Designing a minibinder against a Shinella DUF982 protein

A tyrosine on a helix of the target, a DUF982 domain-containing protein from Shinella, is the landmark of this largely helical site. The binder is a helical miniprotein of 91 residues. All structures and effects on binding described here come from prediction, and none from a laboratory test.

Target sequence: MHSNSFQPEELTAVKAVYDDIVAQDWFDQTEEARLSFARYLIDTYSISAITSERFRKIVECSARTHYSRKR

Starting binder: MSLEEILEELEDLAEFFFKKFIAEKGDEQIQKNAIMFLFDYLKELMKENKDITEEEVKEILNRVKPYFSEKDFKELEKRVLKVVKKYEKLQ

Modelled complex:
Amino acid sequence: MHSNSFQPEELTAVKAVYDDIVAQDWFDQTEEARLSFARYLIDTYSISAITSERFRKIVECSARTHYSRKR
Amino acid sequence: MSLEEILEELEDLAEFFFKKFIAEKGDEQIQKNAIMFLFDYLKELMKENKDITEEEVKEILNRVKPYFSEKDFKELEKRVLKVVKKYEKLQ
Repeated sequence: MHSNSFQPEELTAVKAVYDDIVAQDWFDQTEEARLSFARYLIDTYSISAITSERFRKIVECSARTHYSRKR
Repeated sequence: MSLEEILEELEDLAEFFFKKFIAEKGDEQIQKNAIMFLFDYLKELMKENKDITEEEVKEILNRVKPYFSEKDFKELEKRVLKVVKKYEKLQ
């Protein structure tokens, strides 16, 4: 019972952002963090209504703040 | 008032709303995500030293509005715009 009626292009865009960010060496690789971040991207994509480049920049900021492994 | 003080106030406000609104699954998860996105969006704009108007902030607030009760949204809007107004005066 989720959620949004994503078009294929929209799902592809969200997945590209997800793949880019979770590949960063600072990203918390626990399953919980990955799933929570995926949910975050899905929930916020429709809120953004901004260019995909700016969306990616903002959610990367969120990822560094909330989904970084402790050093 | 310095930019650092405004950013700290924005972070305190984000934490306030996280704690005040959220306890359960489902709709609460999207509320948490909307608040996180809203405040990180504003923080990014302020760090980039961008001009921010009340009108632009109201547009973003309207996009999160469906996920909150009218009472909670009015409080969110009021407090966010107060911080944005302080930022505008700094600029």

That tyrosine is target Y40, and binder N33, M36 and F37, all on helix 2, lie against it. Farther along, the same helix approaches basic target residues R54 and K57, while binder helix 3 covers target I47. Mutations are always in the binder, and each design is built on the running best, initially the starting sequence.

Design 1. Q29W replaces a helix 2 glutamine resting on target R39, and R63F a helix 3 arginine against target I47 and A49. Once both are made, the predicted interaction is severely undermined. No reliable pose emerges. Two new aromatic rings may be hard to accommodate, but there are no contacts to show whether either is responsible.

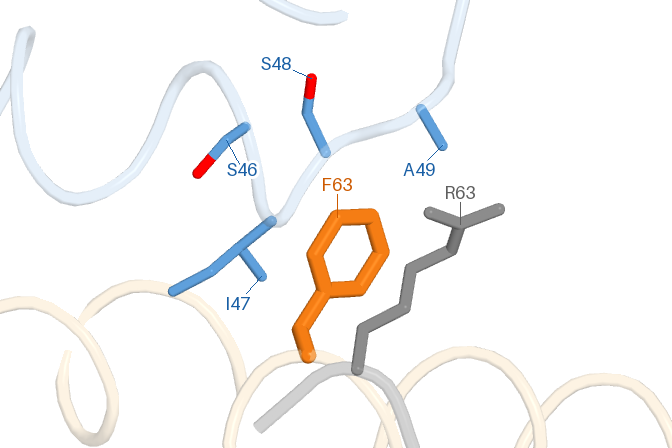
R63F, laid onto the earlier design's pose near target I47 and A49, with the old side chain gray, the new one orange and target residues blue. Here and below, any dashes link polar atoms that lie close in one sampled model; a bond that most other predictions lack is treated as absent in the text.

Design 2. E44M and E48A remove two helix 2 glutamates, the first grazing target K57 and C61, the second forming salt bridges with target R54 and K57. The predicted affinity comes out far behind the running best. The binder finds no settled position. Lost charge pairing could contribute, as could a poor fit of methionine.

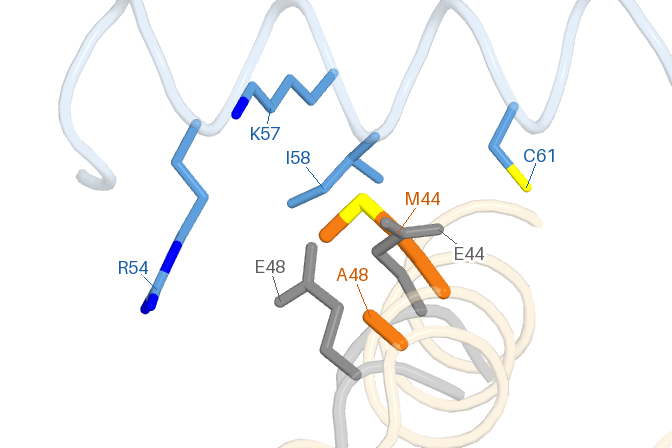
E44M and E48A beside target R54, K57, I58 and C61.

Design 3. N33R changes the asparagine that lies on target Y40 and hydrogen-bonds to target D43, while K50L removes a loop lysine near the like charge of target R54. This variant is predicted to bind much worse. Its placement is uncertain. Arginine might seem a good partner for aspartate, but I suspect it is too long for this spot.

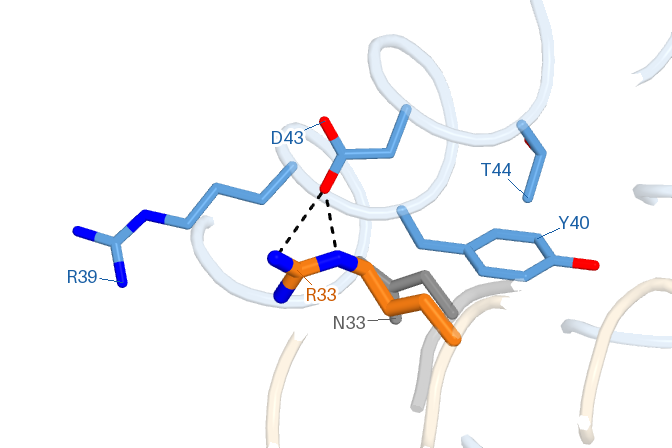
N33R near target R39, Y40, D43 and T44.

Design 4. E44V alone replaces the glutamate that grazes target K57 and C61. Once it is made, the modelled interaction is strengthened, and this becomes the running best. Valine packs against target K57, I58 and C61, and binder L45 settles on target R54, whose salt bridge passes from binder E48 to E56. A compact nonpolar group probably suits this greasy patch better than a carboxylate.

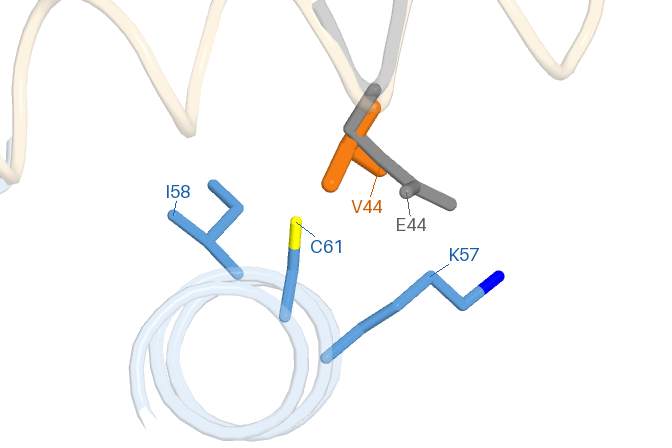
E44V with target K57, I58 and C61.

Design 5. K43S shortens a helix 2 lysine that brushes target C61 and T65, and E48Y replaces the glutamate paired with target K57. The computed affinity comes out behind. Neither new residue holds a contact, and packing is lost between binder D40 and target C61 and between binder L45 and target R54. This end of the helix seems to loosen, through either mutation or both.

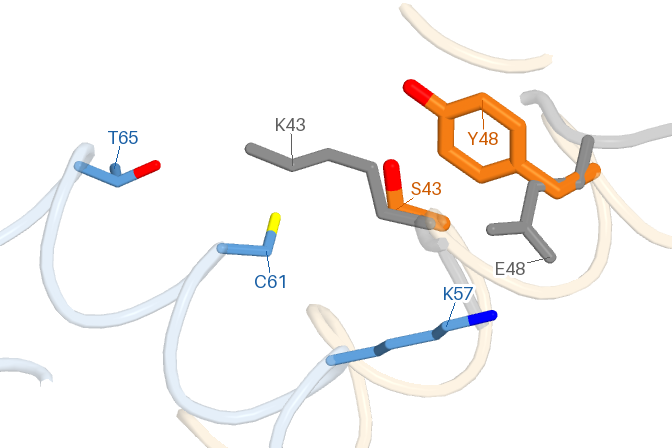
E48Y and K43S near target K57, C61 and T65.

Design 6. I30A trims a helix 2 isoleucine lying on target D43, and R63K swaps the basic residue over target I47 and A49. The variant is predicted to bind no differently, so the running best stays. Alanine only skims target R39 and D43, lysine keeps the arginine's packing, and binder K43 gains contact with target C61. Neither original side chain appears essential.

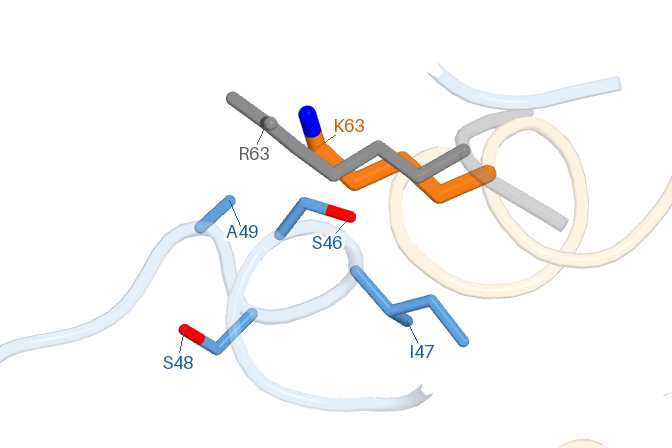
R63K beside target I47, S48 and A49.

Design 7. Y41F removes the hydroxyl from a helix 2 tyrosine against target I50 and I58, and E48M neutralizes the partner of target K57. With these mutations, the predicted interaction is badly undermined. Phenylalanine keeps only target I58, methionine hardly reaches target K57, and binder L45 leaves target R54. The hydroxyl, the charge or both may help seat the helix.

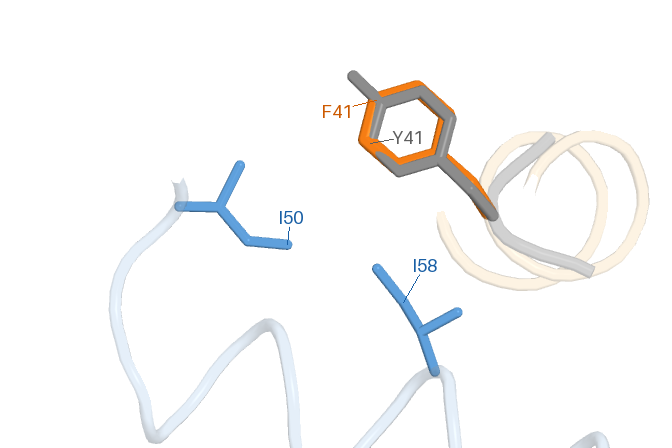
Y41F with target I50 and I58.

Design 8. On helix 3, E59R reverses a charge at the fringe of target A49, and R63Y replaces the arginine over target I47 and A49. The expected affinity comes out even, and neither is kept. The new arginine has no lasting contact, while tyrosine lies on target I47 and S48. Position 63 can evidently take a ring, so aromatic character there is unlikely to explain design 1 by itself.

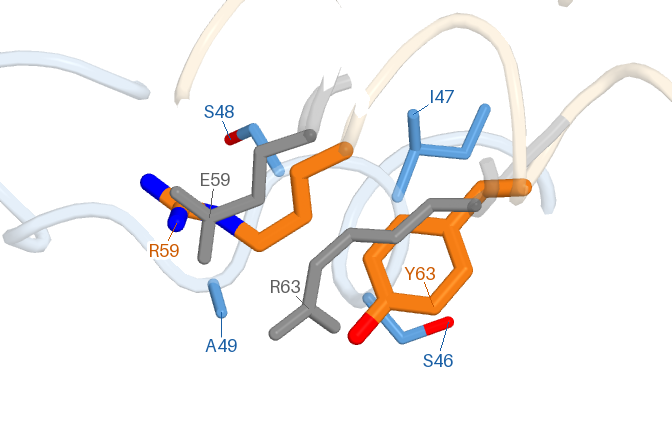
R63Y and E59R near target I47, S48 and A49.

Design 9. N33V replaces the asparagine at target Y40 and D43, and E59D shortens the glutamate grazing target A49. The variant is predicted to bind far worse. No dependable pose results. Since binder position 59 has already tolerated a charge reversal, valine is the likelier cause, as it cannot make the asparagine's hydrogen bond.

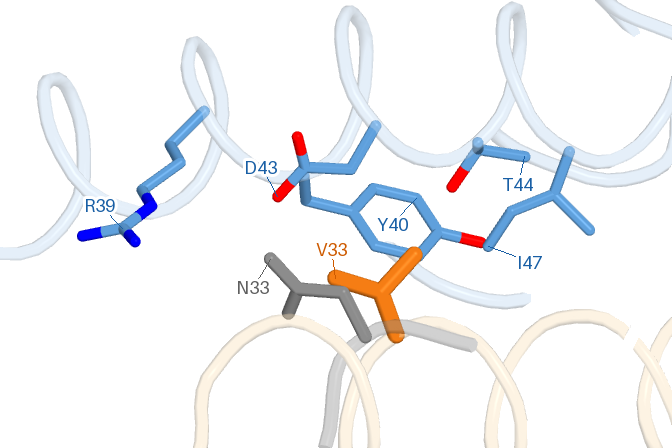
N33V among target Y40, D43, T44 and I47.

Design 10. A34F enlarges a helix 2 alanine just touching target I47, and K50E reverses the loop lysine, which now has no stable contact. Once both are made, the computed interaction is strengthened, giving a new running best. Phenylalanine covers target D43 and I47, and binder E50 takes over the salt bridge to target R54 from binder E56. Binder Q29 loses its packing on target R39. Added burial and better charge matching are both plausible, and cannot be separated here.

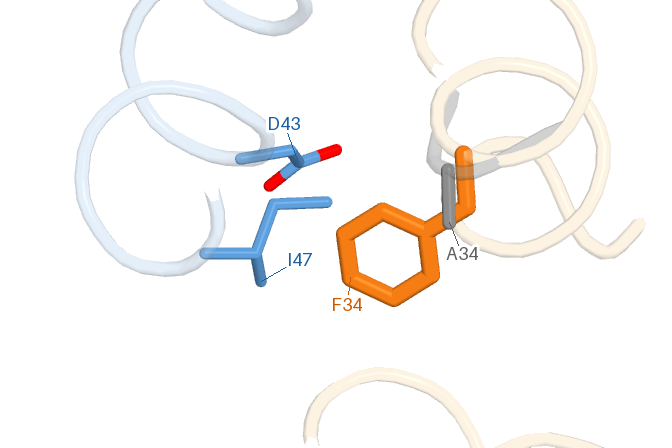
A34F with target D43 and I47.

Design 11. F37L changes the phenylalanine nested among target Y40, T44, S48, F55, I58 and V59, and V44Q the valine on target K57, I58 and C61. The predicted affinity falls far behind. Leucine reaches only target T44 and I50, glutamine only target I58, and several neighbouring contacts go too. Leucine probably underfills the pocket, while glutamine returns a polar group to a nonpolar patch.

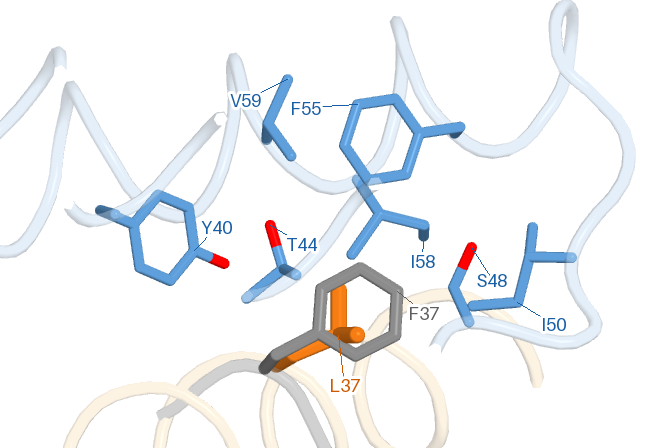
F37L among target Y40, T44, I50, F55 and I58.

Design 12. F34A removes the ring on target D43 and I47, and F37V shrinks the pocket phenylalanine. This variant is modelled as binding much worse. Alanine scarcely meets target I47, and valine retains only target T44. New packing by binder Q29, N33 and Y67 does not compensate. The drop exceeds the gain that came with binder F34, which points toward the emptied pocket.

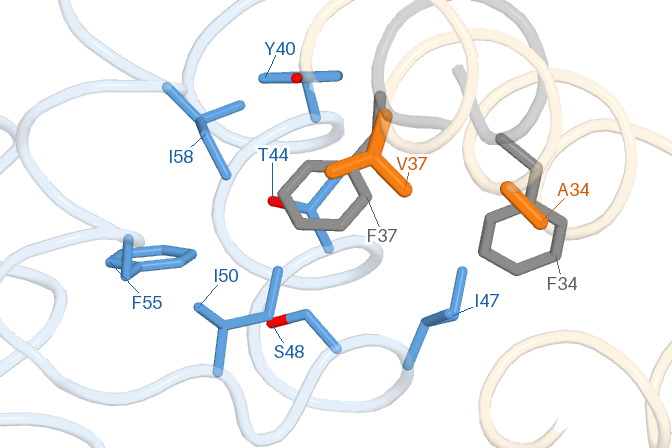
F37V and F34A near target Y40, T44, I47 and F55.

Design 13. I30V shortens the isoleucine on target D43, and E48G removes the side chain paired with target K57. Once these are made, the predicted interaction is preserved, and the running best stands. Valine still touches target D43, glycine contacts nothing, and binder E56 pairs with target R54 again. Binder E48 is thus dispensable here, perhaps because E50 now supplies nearby negative charge, or because the earlier losses had other causes.

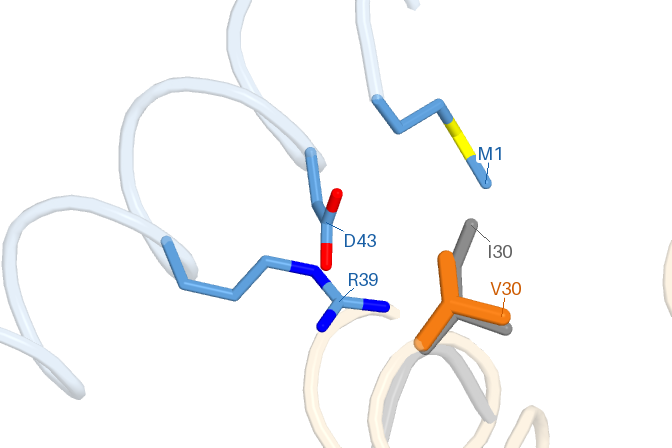
I30V near target R39 and D43.

Design 14. N33Q lengthens the asparagine at target Y40 and D43, and M36F replaces the methionine against target Y40 and H66. The computed affinity comes out far behind. The complex has no clear pose. Both side chains grow beside the same tyrosine, so crowding is a reasonable guess.

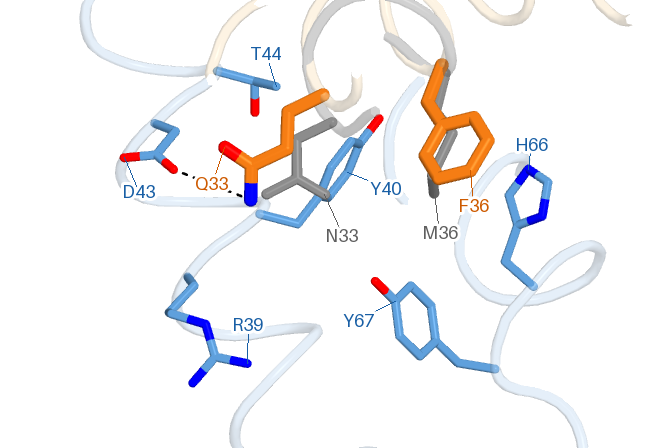
N33Q and M36F around target Y40, D43 and H66.

Design 15. F37G removes the ring from the pocket by target Y40 and F55, and V44A trims the valine on target K57, I58 and C61. The variant is predicted to bind far worse. It cannot be placed with any certainty. Two nonpolar contacts are stripped back at once, and glycine may also destabilize the helix.

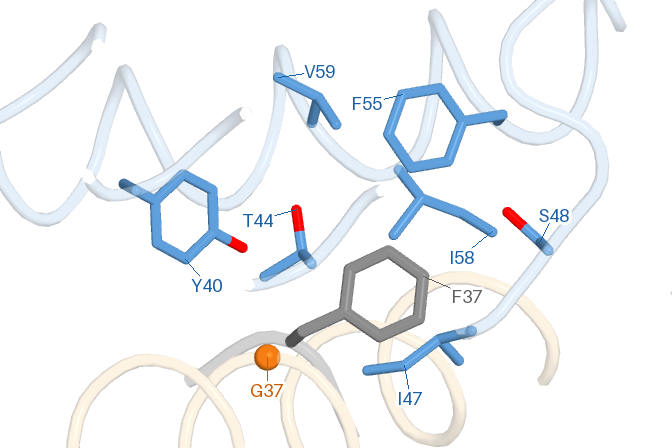
F37G among target Y40, T44, F55, I58 and V59.

Design 16. A14K lengthens a helix 1 alanine with no regular target contact, and I60F enlarges a helix 3 isoleucine skimming target I47 and S48. With both in place, the modelled interaction is strengthened, and they are carried forward. Lysine hydrogen-bonds to target H66, and phenylalanine packs on target I47, which binder V64 releases. Longer reach on either flank of helix 2 could account for the gain.

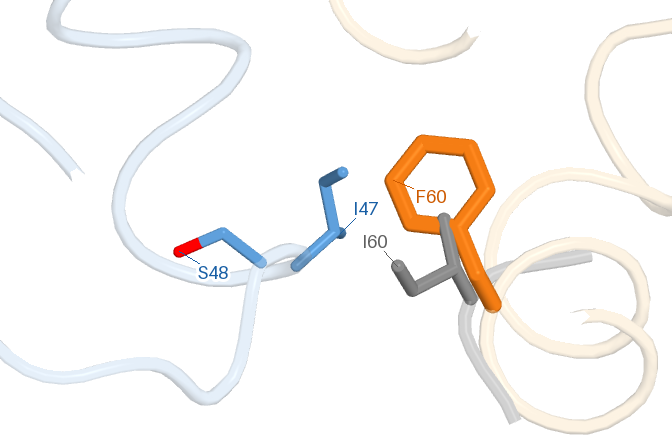
I60F with target I47 and S48.

Design 17. K14I replaces the lysine bonded to target H66, and R63G the arginine that lies on target I47 and now hydrogen-bonds to its backbone. The expected affinity comes out behind. Isoleucine packs on target H66, while glycine hardly touches target I47. Both hydrogen bonds vanish, but since other residues are tolerated at binder position 63, lost packing or helix stability may matter more there.

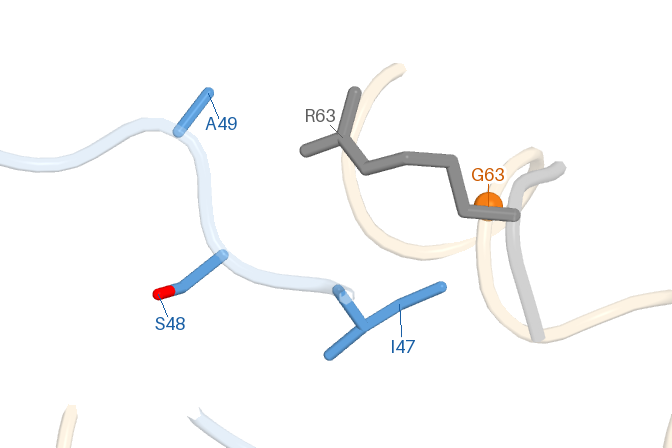
R63G beside target I47, S48 and A49.

Design 18. K14R exchanges the lysine at target H66, and Q29Y the glutamine that now only brushes target R39. The variant is predicted to bind no differently and is not kept. Arginine just reaches target H66, tyrosine makes no consistent contact, and the backbone of binder F37 gains a hydrogen bond to target Y40. The lysine's bond therefore looks modest or replaceable.

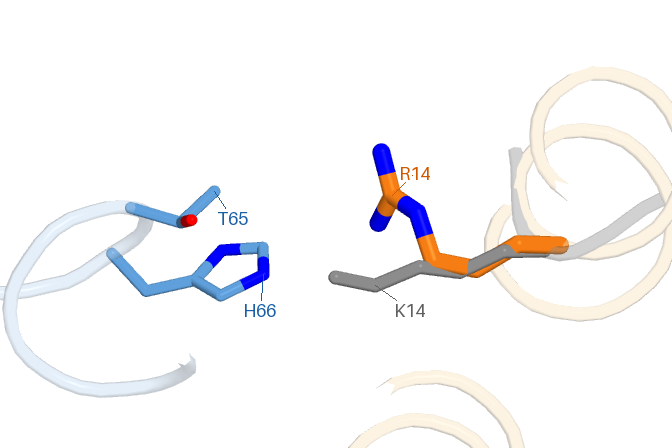
K14R near target T65 and H66.

Design 19. F34S removes the ring on target D43 and I47, and L45E changes the helix 2 leucine against target R54. Once both are made, the predicted interaction is preserved, leaving the running best unchanged. Serine grazes target I47, glutamate forms a salt bridge with target R54, and binder F60 extends onto target S48. Either the new contacts offset the lost ring, or the ring contributes little here.

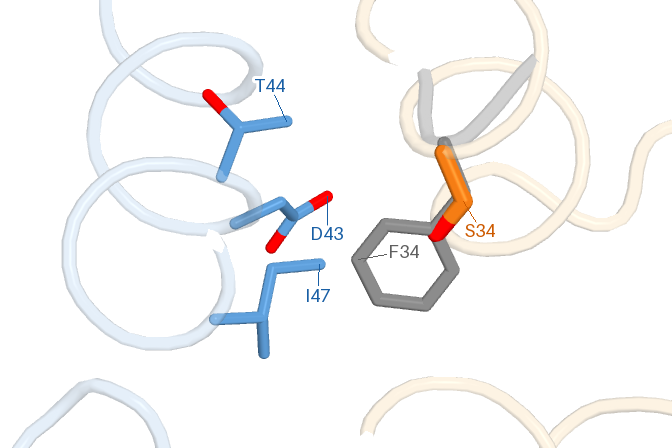
F34S near target D43, T44 and I47.

The best overall is design 16, which carries A14K, A34F, E44V, K50E and I60F. It has a well-defined modelled interface and is predicted to bind far better than the start.

Final binder: MSLEEILEELEDLKEFFFKKFIAEKGDEQIQKNFIMFLFDYLKVLMKENEDITEEEVKEFLNRVKPYFSEKDFKELEKRVLKVVKKYEKLQ

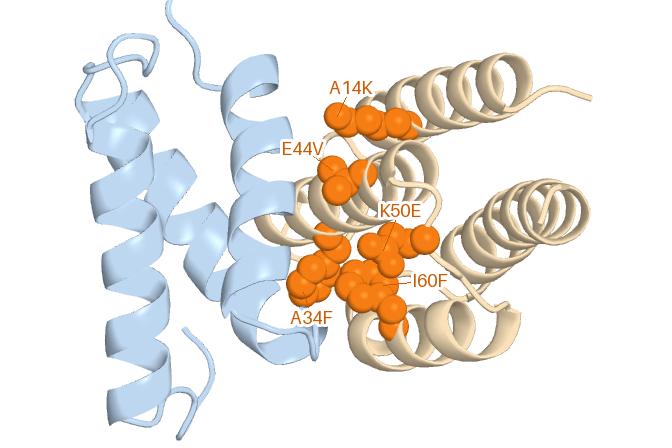
The final complex, with the target pale blue, the binder pale orange and side chains that differ from the start as orange spheres.

The predictions favor a binder anchored by helix 2. They favor phenylalanine at binder position 37, filling the pocket around target Y40, F55 and I58, and asparagine at 33, hydrogen-bonded to target D43. Every replacement of either accompanied a large predicted loss, although always alongside a second mutation. Valine at binder position 44, against target K57, I58 and C61, is the only gain isolated by a single mutation. Binder M36 and Y41 are worth retaining on thinner evidence.

Around that core, the predictions favor an acidic residue facing target R54, as at binder position 50, nonpolar cover for target I47 from binder positions 60 and 34, and a long basic side chain at 14 near target H66. These arrived in pairs, so their individual worth is uncertain. Binder positions 30, 59 and 63 have some latitude, as does 48 in the presence of E50. The changes to avoid are shrinking binder F37, altering N33, and trading V44 for something smaller or polar, with glycine at 63 also suspect.